The target is an ArsR family transcriptional regulator from Thermoprotei.

Target sequence: MSVLLTSRGRYKILKVIYDYGEVNISRIARETGLNYSYVRKYLNELKSAGIVNERIFGRAKMYSINYTSSKALLVRDLLKVLDEVES

Starting nanobody (VHH), numbered sequentially rather than by an antibody scheme: QVQLQESGGGLVQPGGSLRLSCAASGSISSIDVEGWYRQAPGKQRELVAAILSDGNTPYADSVKGRFTISRDNAKNTVYLQMNSLKPEDTAVYYCTALSLRDIEFYWGQGTQVTVSS

Structure prediction before any mutation:
């Protein structure tokens, strides 16, 4: 599974975004240890599904949870509970 | 598509126990997270417990030590064992499933749990 983005990998991407509040892709890749192109692909899917917002800040693209999305609020609920366990 | 069917709700006295069940059918191979939400009248929904595909089982602080989530993979069924029930546990409990790959959430219809003397 190290070649493909796993369910655990997808969770890690979301958790990094949640923990930072707003974060660029390079930081996400570094914090998760995941392949950069897989992170970029999943971020595009998350953006298209309305789970994250993308904001341009200077030369960087910044990602944050889209709290106006009902699906994103459910993801946030899961991340809150998991944060309590893992911290 | 995934279908979820809850059962096991009811009326119970404080200190009592109930076991909720959630049977899953359909395209279940893509499901990454299964869990239970609850919503009391006039309150926001609350994620109570979840079970991840890697076996991690997080709980809300309000239920830790009292509730246990488990899965029977042969039956595609998730259970919530609720012990030492309190009046504040009164709510409609919803089974949920999440595909992180497909970015899809699935919900059951809910089962009422009432804790009252």
């Amino acid at each position: 599974m190290s070649v493909l983005l796993t369910s655990r990998g997808r969770y890690k991407i979301l958790k990094v975004i949640y923990d930072y509040g707003e974060v660029n892709i390079s930081r996400i890749a570094r914090e998760t240890g995941l392949n950069y192109s897989y992170v970029r692909k999943y971020l595009n899917e998350l953006k298209s599904a309305g789970i994250v917002n993308e904001r341009i800040f200077g030369r960087a693209k910044m990602y944050s949870i889209n709290y106006t999305s009902s699906k994103a609020l459910l993801v946030r609920d899961l991340l809150k509970v998991l944060d309590e366990v893992e911290s | 598509q995934v279908q979820l069917q809850e059962s096991g709700g009811g009326l119970v006295q404080p200190g009592g126990s109930l076991r909720l069940s959630c049977a899953a059918s359909g395209s279940i191979s893509s499901i990454d997270v299964e869990g239970w939400y609850r919503q009391a009248p006039g309150k926001q929904r609350e994620l109570v417990a979840a079970i991840l595909s890697d076996g991690n089982t997080p709980y809300a602080d309000s239920v830790k030590g009292r509730f246990t989530i488990s899965r029977d993979n042969a039956k595609n069924t998730v259970y919530l064992q609720m012990n030492s029930l309190k009046p504040e546990d009164t709510a409609v409990y919803y089974c949920t499933a999440l595909s992180l790959r497909d970015i899809e959430f699935y919900w059951g219809q809910g089962t009422q749990v009432t804790v009252s003397s």

All structures and mutation effects described here come from computation, and none has been measured in an experiment.

What does V33I, in the binder's CDR1, do to the starting design? It is predicted to be tolerated, with about the same rank. Val33 rests against Leu78 on a target helix, and the slightly longer isoleucine makes the same hydrophobic contact without finding another partner. The starting design remains the reference for comparison.

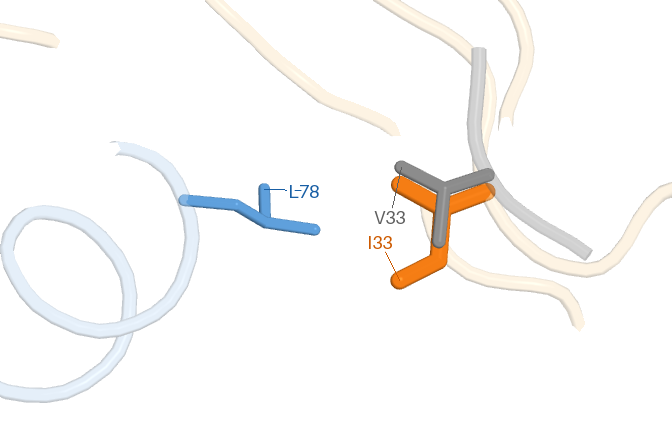
V33I beside target Leu78, with the old side chain in gray, the new one in orange and target residues in blue. Only one of the repeated predictions is pictured each time, with dashes for its possible hydrogen bonds; the text follows the consensus of the predictions, so the two can differ.

How does the neighboring mutation D32T fare? This variant ranks lower and is dropped. The binder's Asp32 lies against target Ser7 and hydrogen-bonds to it, whereas with threonine the complex cannot be placed reliably. A branched, neutral side chain may be a poor substitute for the carboxylate, but there are no dependable new contacts to confirm this.

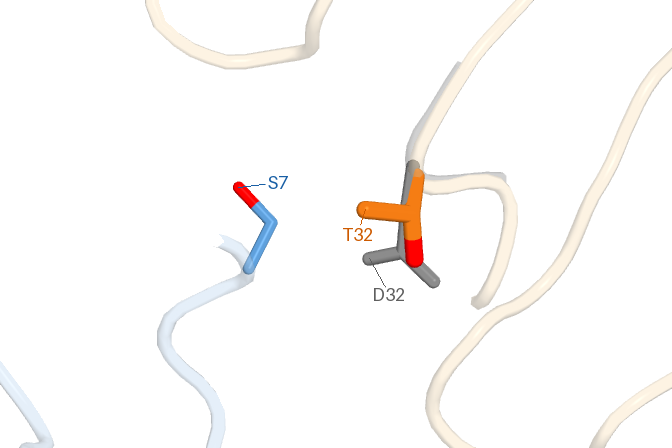
D32T with target Ser7.

What follows from D54E in CDR2? Predicted affinity is essentially unchanged, so Asp54 stays. Both aspartate and glutamate form a salt bridge with target Arg8, which suggests that this pairing can absorb an extra methylene group.

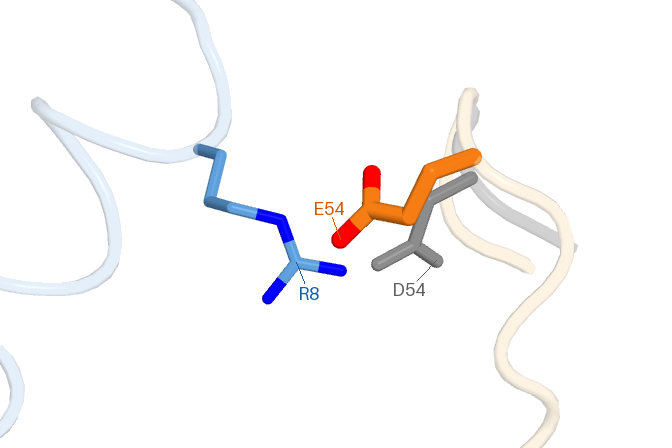
D54E with target Arg8.

What is the effect of P58G, also in CDR2? The variant ranks higher and becomes the reference. Pro58 presses against target Val81, Leu82 and Val85, while glycine only grazes the first two. Elsewhere, however, binder Asp32 gains a salt bridge to Arg10, Ala50 meets Leu82, and framework Tyr37 trades its packing against Asp77 for a hydrogen bond to it. Removing the rigid ring probably lets the nanobody settle better against the target.

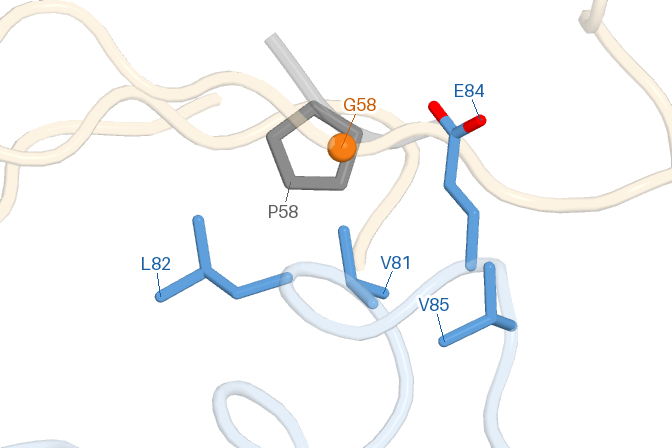
P58G with target Val81, Leu82, Glu84 and Val85.

How do V33I and the CDR3 mutations L98V and I103L perform together? Predicted affinity is higher, and all three enter the reference. Binder Ile33 keeps the contact with target Leu78, and Val98 touches Leu74 as well as Leu78. Leu103 stops packing against Lys71 but keeps its backbone hydrogen bond there, and adds Tyr42 and Glu45 to its neighbors Leu46, Ala49 and Ile51.

Nearby, binder Leu100 reaches target Leu14, Phe105 reaches Ile51, and Tyr37 lies against Asp77 again. Binder Arg101 escapes a like-charge encounter with Arg10, though Glu104 loses its salt bridge to Lys71. Broader hydrophobic contact may explain the gain, but no single mutation can be credited.

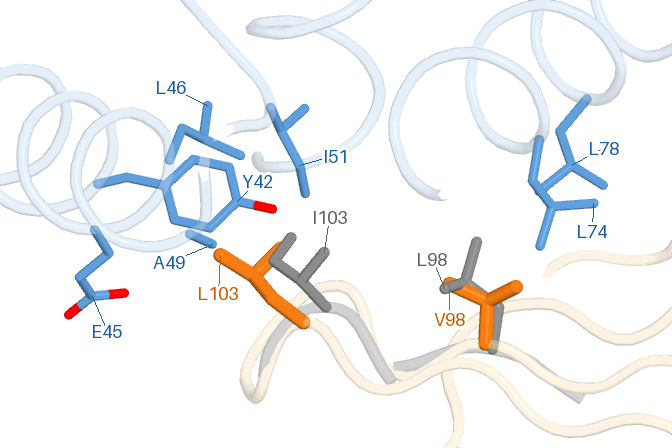
I103L and L98V with target Tyr42, Glu45, Leu46, Ala49, Ile51, Leu74 and Leu78.

What happens with G58M? It is predicted to be severely damaging, and Gly58 is retained. Methionine lies against target Val81, Leu82 and Val85, which glycine hardly reaches. Yet binder Ile33 loses Leu78, Tyr37 loses its hydrogen bond to Asp77, and Leu47 loses its contact with Asp77. Like proline, methionine seems to make local contacts at the expense of the surrounding fit.

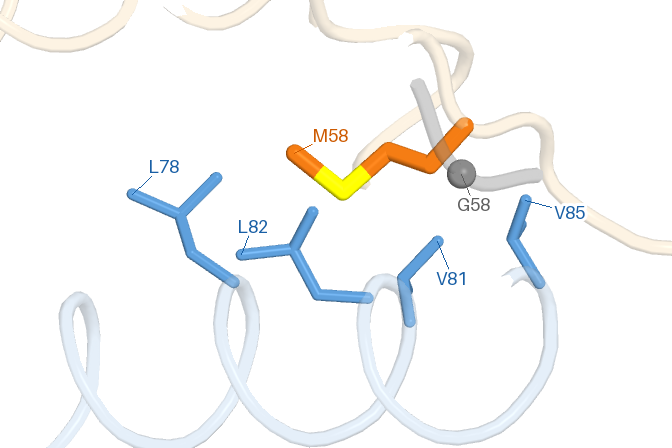
G58M with target Leu78, Val81, Leu82 and Val85.

Where does S53K, in CDR2, leave the design? It ranks about level with the reference and is not adopted. Binder Ser53 hydrogen-bonds to target Ser7, which lysine merely brushes. That bond apparently contributes little.

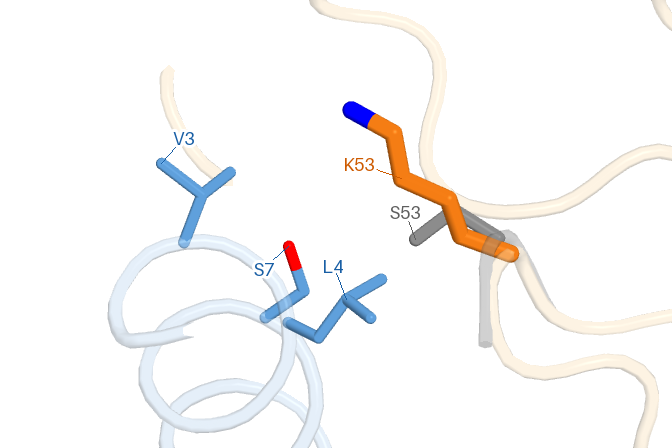
S53K with target Val3, Leu4 and Ser7.

How does CDR3 respond to L100Y? Predicted affinity is much lower, so Leu100 stays. The leucine sits against target Arg10, Tyr11 and Leu14 while its backbone hydrogen-bonds to Tyr42. Tyrosine touches all of these residues but loses the hydrogen bond, and binder Phe105 parts from Ile51. The larger ring probably pushes the loop out of its preferred position.

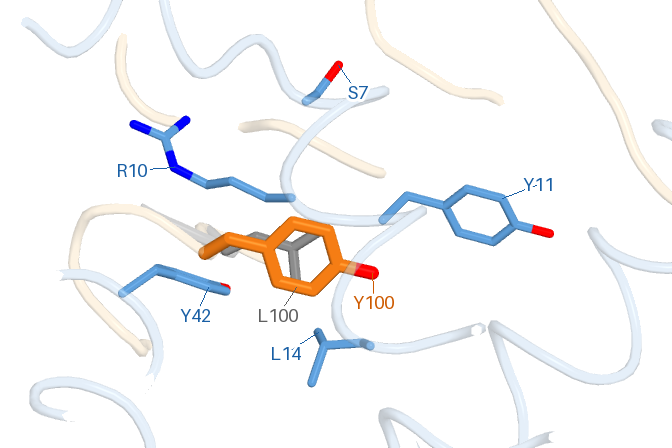
L100Y with target Ser7, Arg10, Tyr11, Leu14 and Tyr42.

What comes of pairing L52Y in CDR2 with F105G in CDR3? The pair is predicted to be advantageous and is carried into the reference. Tyr52 preserves leucine's contacts with target Tyr11 and Leu82, and adds hydrogen bonds to the Ser7 side chain and the backbone of Ser7 and Arg8. Gly105 gives up phenylalanine's contacts with Ile51, Lys71 and Val75 and only skims Leu74.

Meanwhile, binder Ile33 gains target Tyr11 and Glu104 recovers its salt bridge to Lys71, while Asp32 packs less closely against Ser7. The gain could come from the new hydrogen bonds, from a less crowded CDR3, or from both.

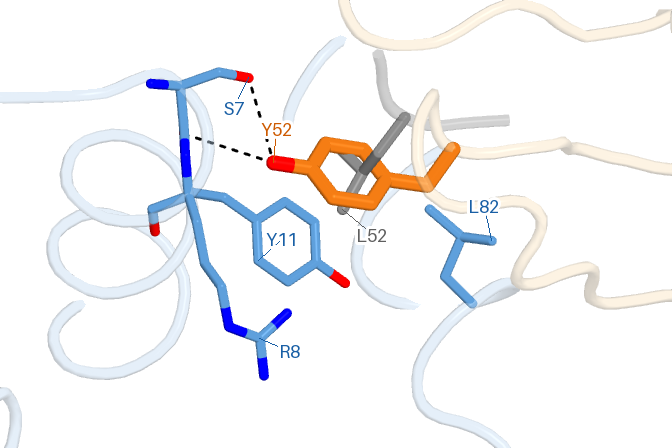
L52Y with target Ser7, Arg8, Tyr11 and Leu82.

What does V98F do in this setting? The variant ranks higher and takes over as the reference. Binder Val98 touches target Leu74 and Leu78, whereas phenylalanine covers Leu74 and Val75. Phe105 used to contact these same residues, so the new ring plausibly fills hydrophobic space that F105G left open. The gain comes despite binder Ile33 losing contact with Leu82 and Leu100 with Leu14.

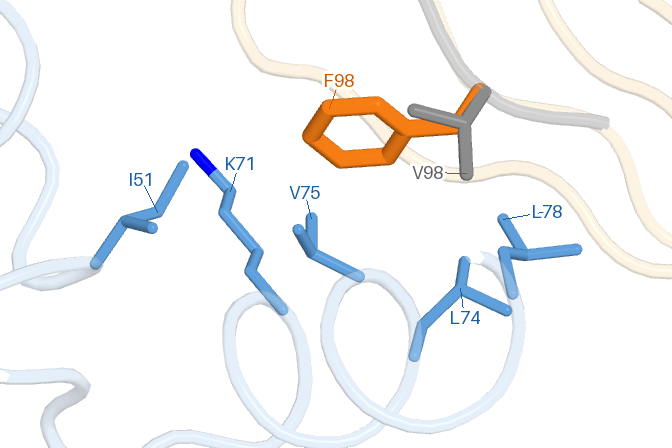
V98F with target Ile51, Lys71, Leu74, Val75 and Leu78.

How does N56R in CDR2 fare alongside F98W? The variant ranks far lower and is set aside. Binder Asn56 only skims target Leu82 and Val85, and arginine is just as loosely engaged near Arg8, Val85 and Glu86. Trp98 adds Lys71 and Leu78 to phenylalanine's partners, and binder Ile33 regains Leu82, but Thr96 loses Leu74. The indole may be too bulky, or Arg56 may be repelled by Arg8; this variant cannot separate the two.

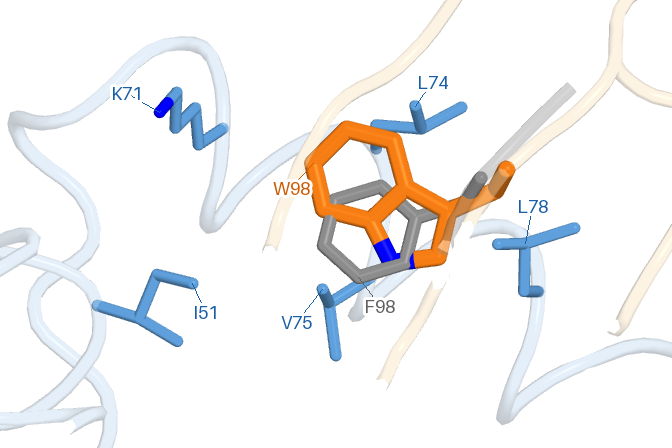
F98W with target Ile51, Lys71, Leu74, Val75 and Leu78.

What is the combined effect of G58M, L100I and R101Q? They are predicted to be highly damaging, and none is kept. In the reference, binder Gly58 lies lightly against the helix bearing Val81, Leu100 contacts target Arg10, Tyr11 and Tyr42, and Arg101 rests against Arg10. The variant yields no trustworthy arrangement to compare with this. G58M was already very costly alone and may be enough to explain the result, so the two CDR3 mutations cannot be judged.

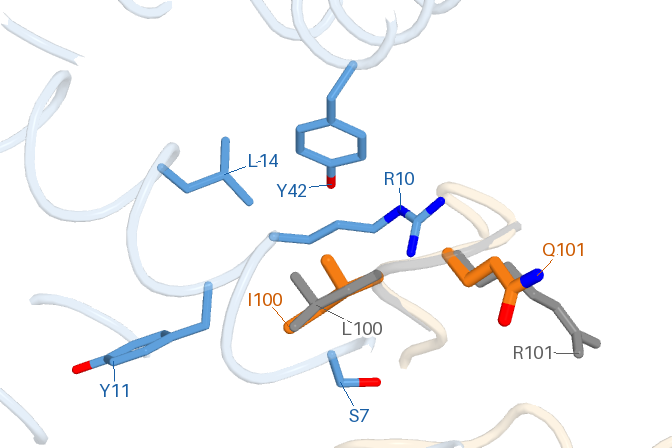
L100I and R101Q with target Ser7, Arg10, Tyr11, Leu14 and Tyr42.

What about Y59F in CDR2 together with T96V in CDR3? Predicted affinity hardly moves, and the reference stands. Either aromatic residue at binder position 59 makes only glancing contact with target Val81 and Glu84, and Val96 meets Leu74 just as threonine does. Neither hydroxyl group appears important to the interface.

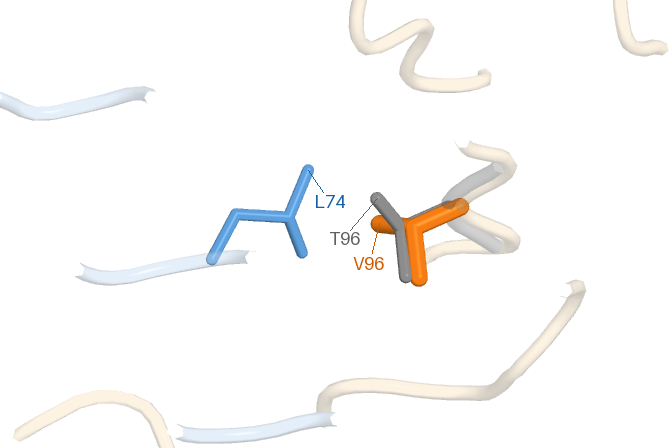
T96V with target Leu74.

What does T57V change? This CDR2 mutation is predicted to be tolerated but brings no clear gain, so Thr57 remains. Threonine and valine are similar in shape, and both stay at the fringe of target Leu82 and Val85, probably too far out for extra hydrophobicity to count.

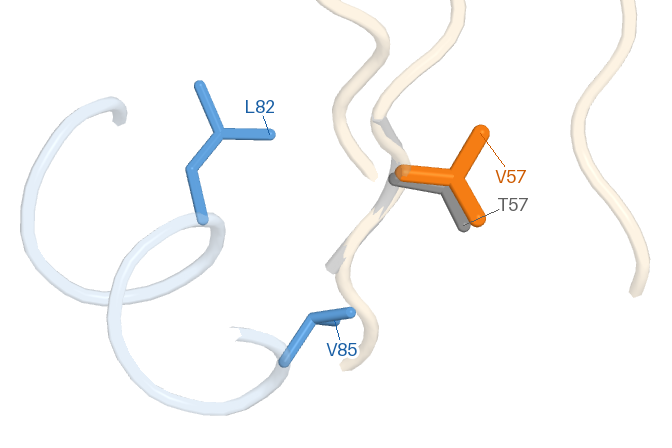
T57V with target Leu82 and Val85.

How does the binder do with D32E and L103R? It ranks far below the reference, and both mutations are discarded. Binder Asp32 hydrogen-bonds to target Ser7, and Leu103 nestles among Tyr42, Glu45, Leu46, Ala49 and Ile51, but the variant's position on the target is too uncertain to read contacts from. A charged arginine would probably suit that largely hydrophobic site poorly, even with Glu45 nearby. Position 32 has also proved sensitive before, so either mutation could be responsible.

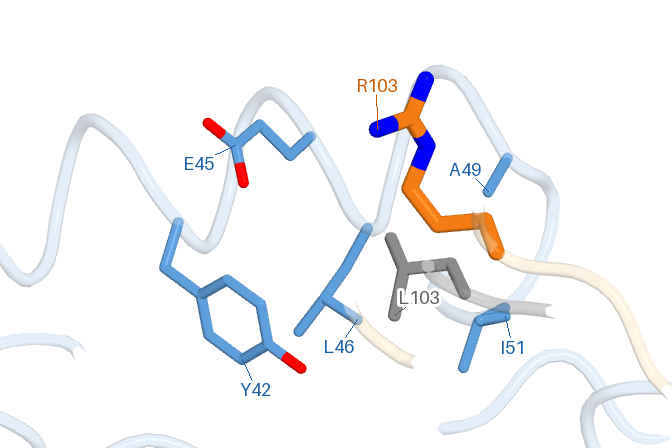
L103R with target Tyr42, Glu45, Leu46, Ala49 and Ile51.

What results from Y52T? The variant ranks about the same, and Tyr52 is kept. Threonine retains the contact with target Leu82 but loses Tyr11 and the hydrogen bonds to Ser7 and Arg8. The contacts do not explain why this costs so little, and the result cautions against crediting those bonds for the earlier gain from L52Y with F105G.

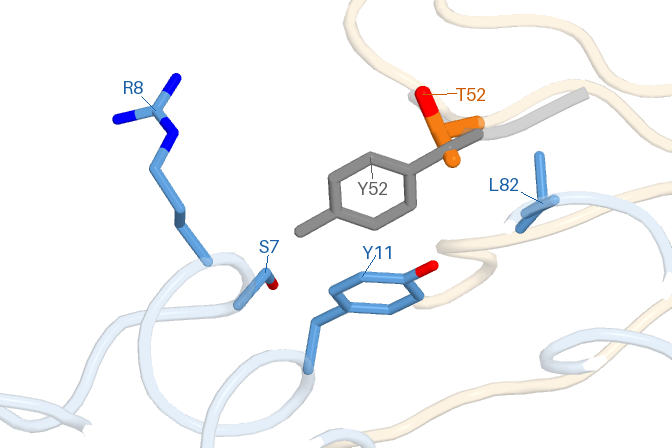
Y52T with target Ser7, Arg8, Tyr11 and Leu82.

The best design overall is the reference established by V98F. It differs from the start by V33I, L52Y, P58G, L98F, I103L and F105G, ranks far higher, and has a confidently predicted interface.

Final sequence: QVQLQESGGGLVQPGGSLRLSCAASGSISSIDIEGWYRQAPGKQRELVAAIYSDGNTGYADSVKGRFTISRDNAKNTVYLQMNSLKPEDTAVYYCTAFSLRDLEGYWGQGTQVTVSS

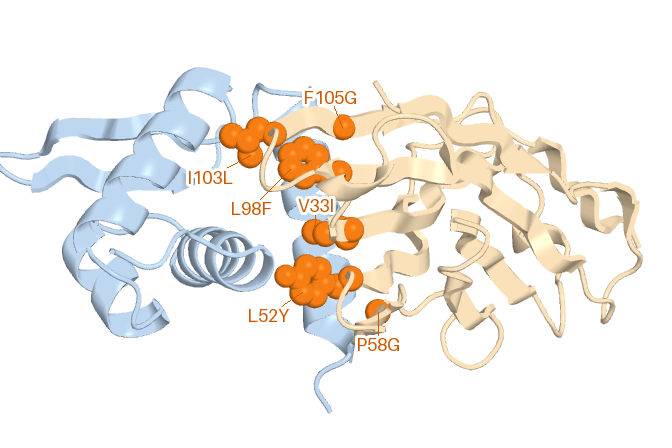
The whole final complex, with the target in pale blue, the binder in pale orange and side chains that differ from the start as orange spheres.

Against this target, the predictions favor well-fitted hydrophobic side chains along the helical face formed by Leu74, Val75, Leu78, Val81 and Leu82. Binder Phe98, with glycine at 105, covers one end, and Ile33, Tyr37, Leu47, Ala50 and residue 52 cover the rest. Glycine is preferred at binder position 58, apparently because it leaves room for these contacts. In CDR3, the favored arrangement has Leu100 against target Arg10 and Tyr11 and Leu103 in the site around Leu46, Ala49 and Ile51, with their backbones hydrogen-bonded to Tyr42 and Lys71, respectively.

Among polar contacts, Asp32 facing target Ser7 looks worth preserving, and the best model also pairs binder Tyr37 with Asp77 and Glu104 with Lys71. Binder positions 52, 53, 54, 57, 59 and 96 accept the substitutions tried with little predicted effect. The predictions argue against methionine at 58, tyrosine at 100 and threonine at 32, and less certainly against tryptophan at 98, arginine at 56 or 103 and glutamate at 32, which were tried only in combination. A side chain that touches more of this target is not necessarily favored, especially if its neighbors lose their own contacts.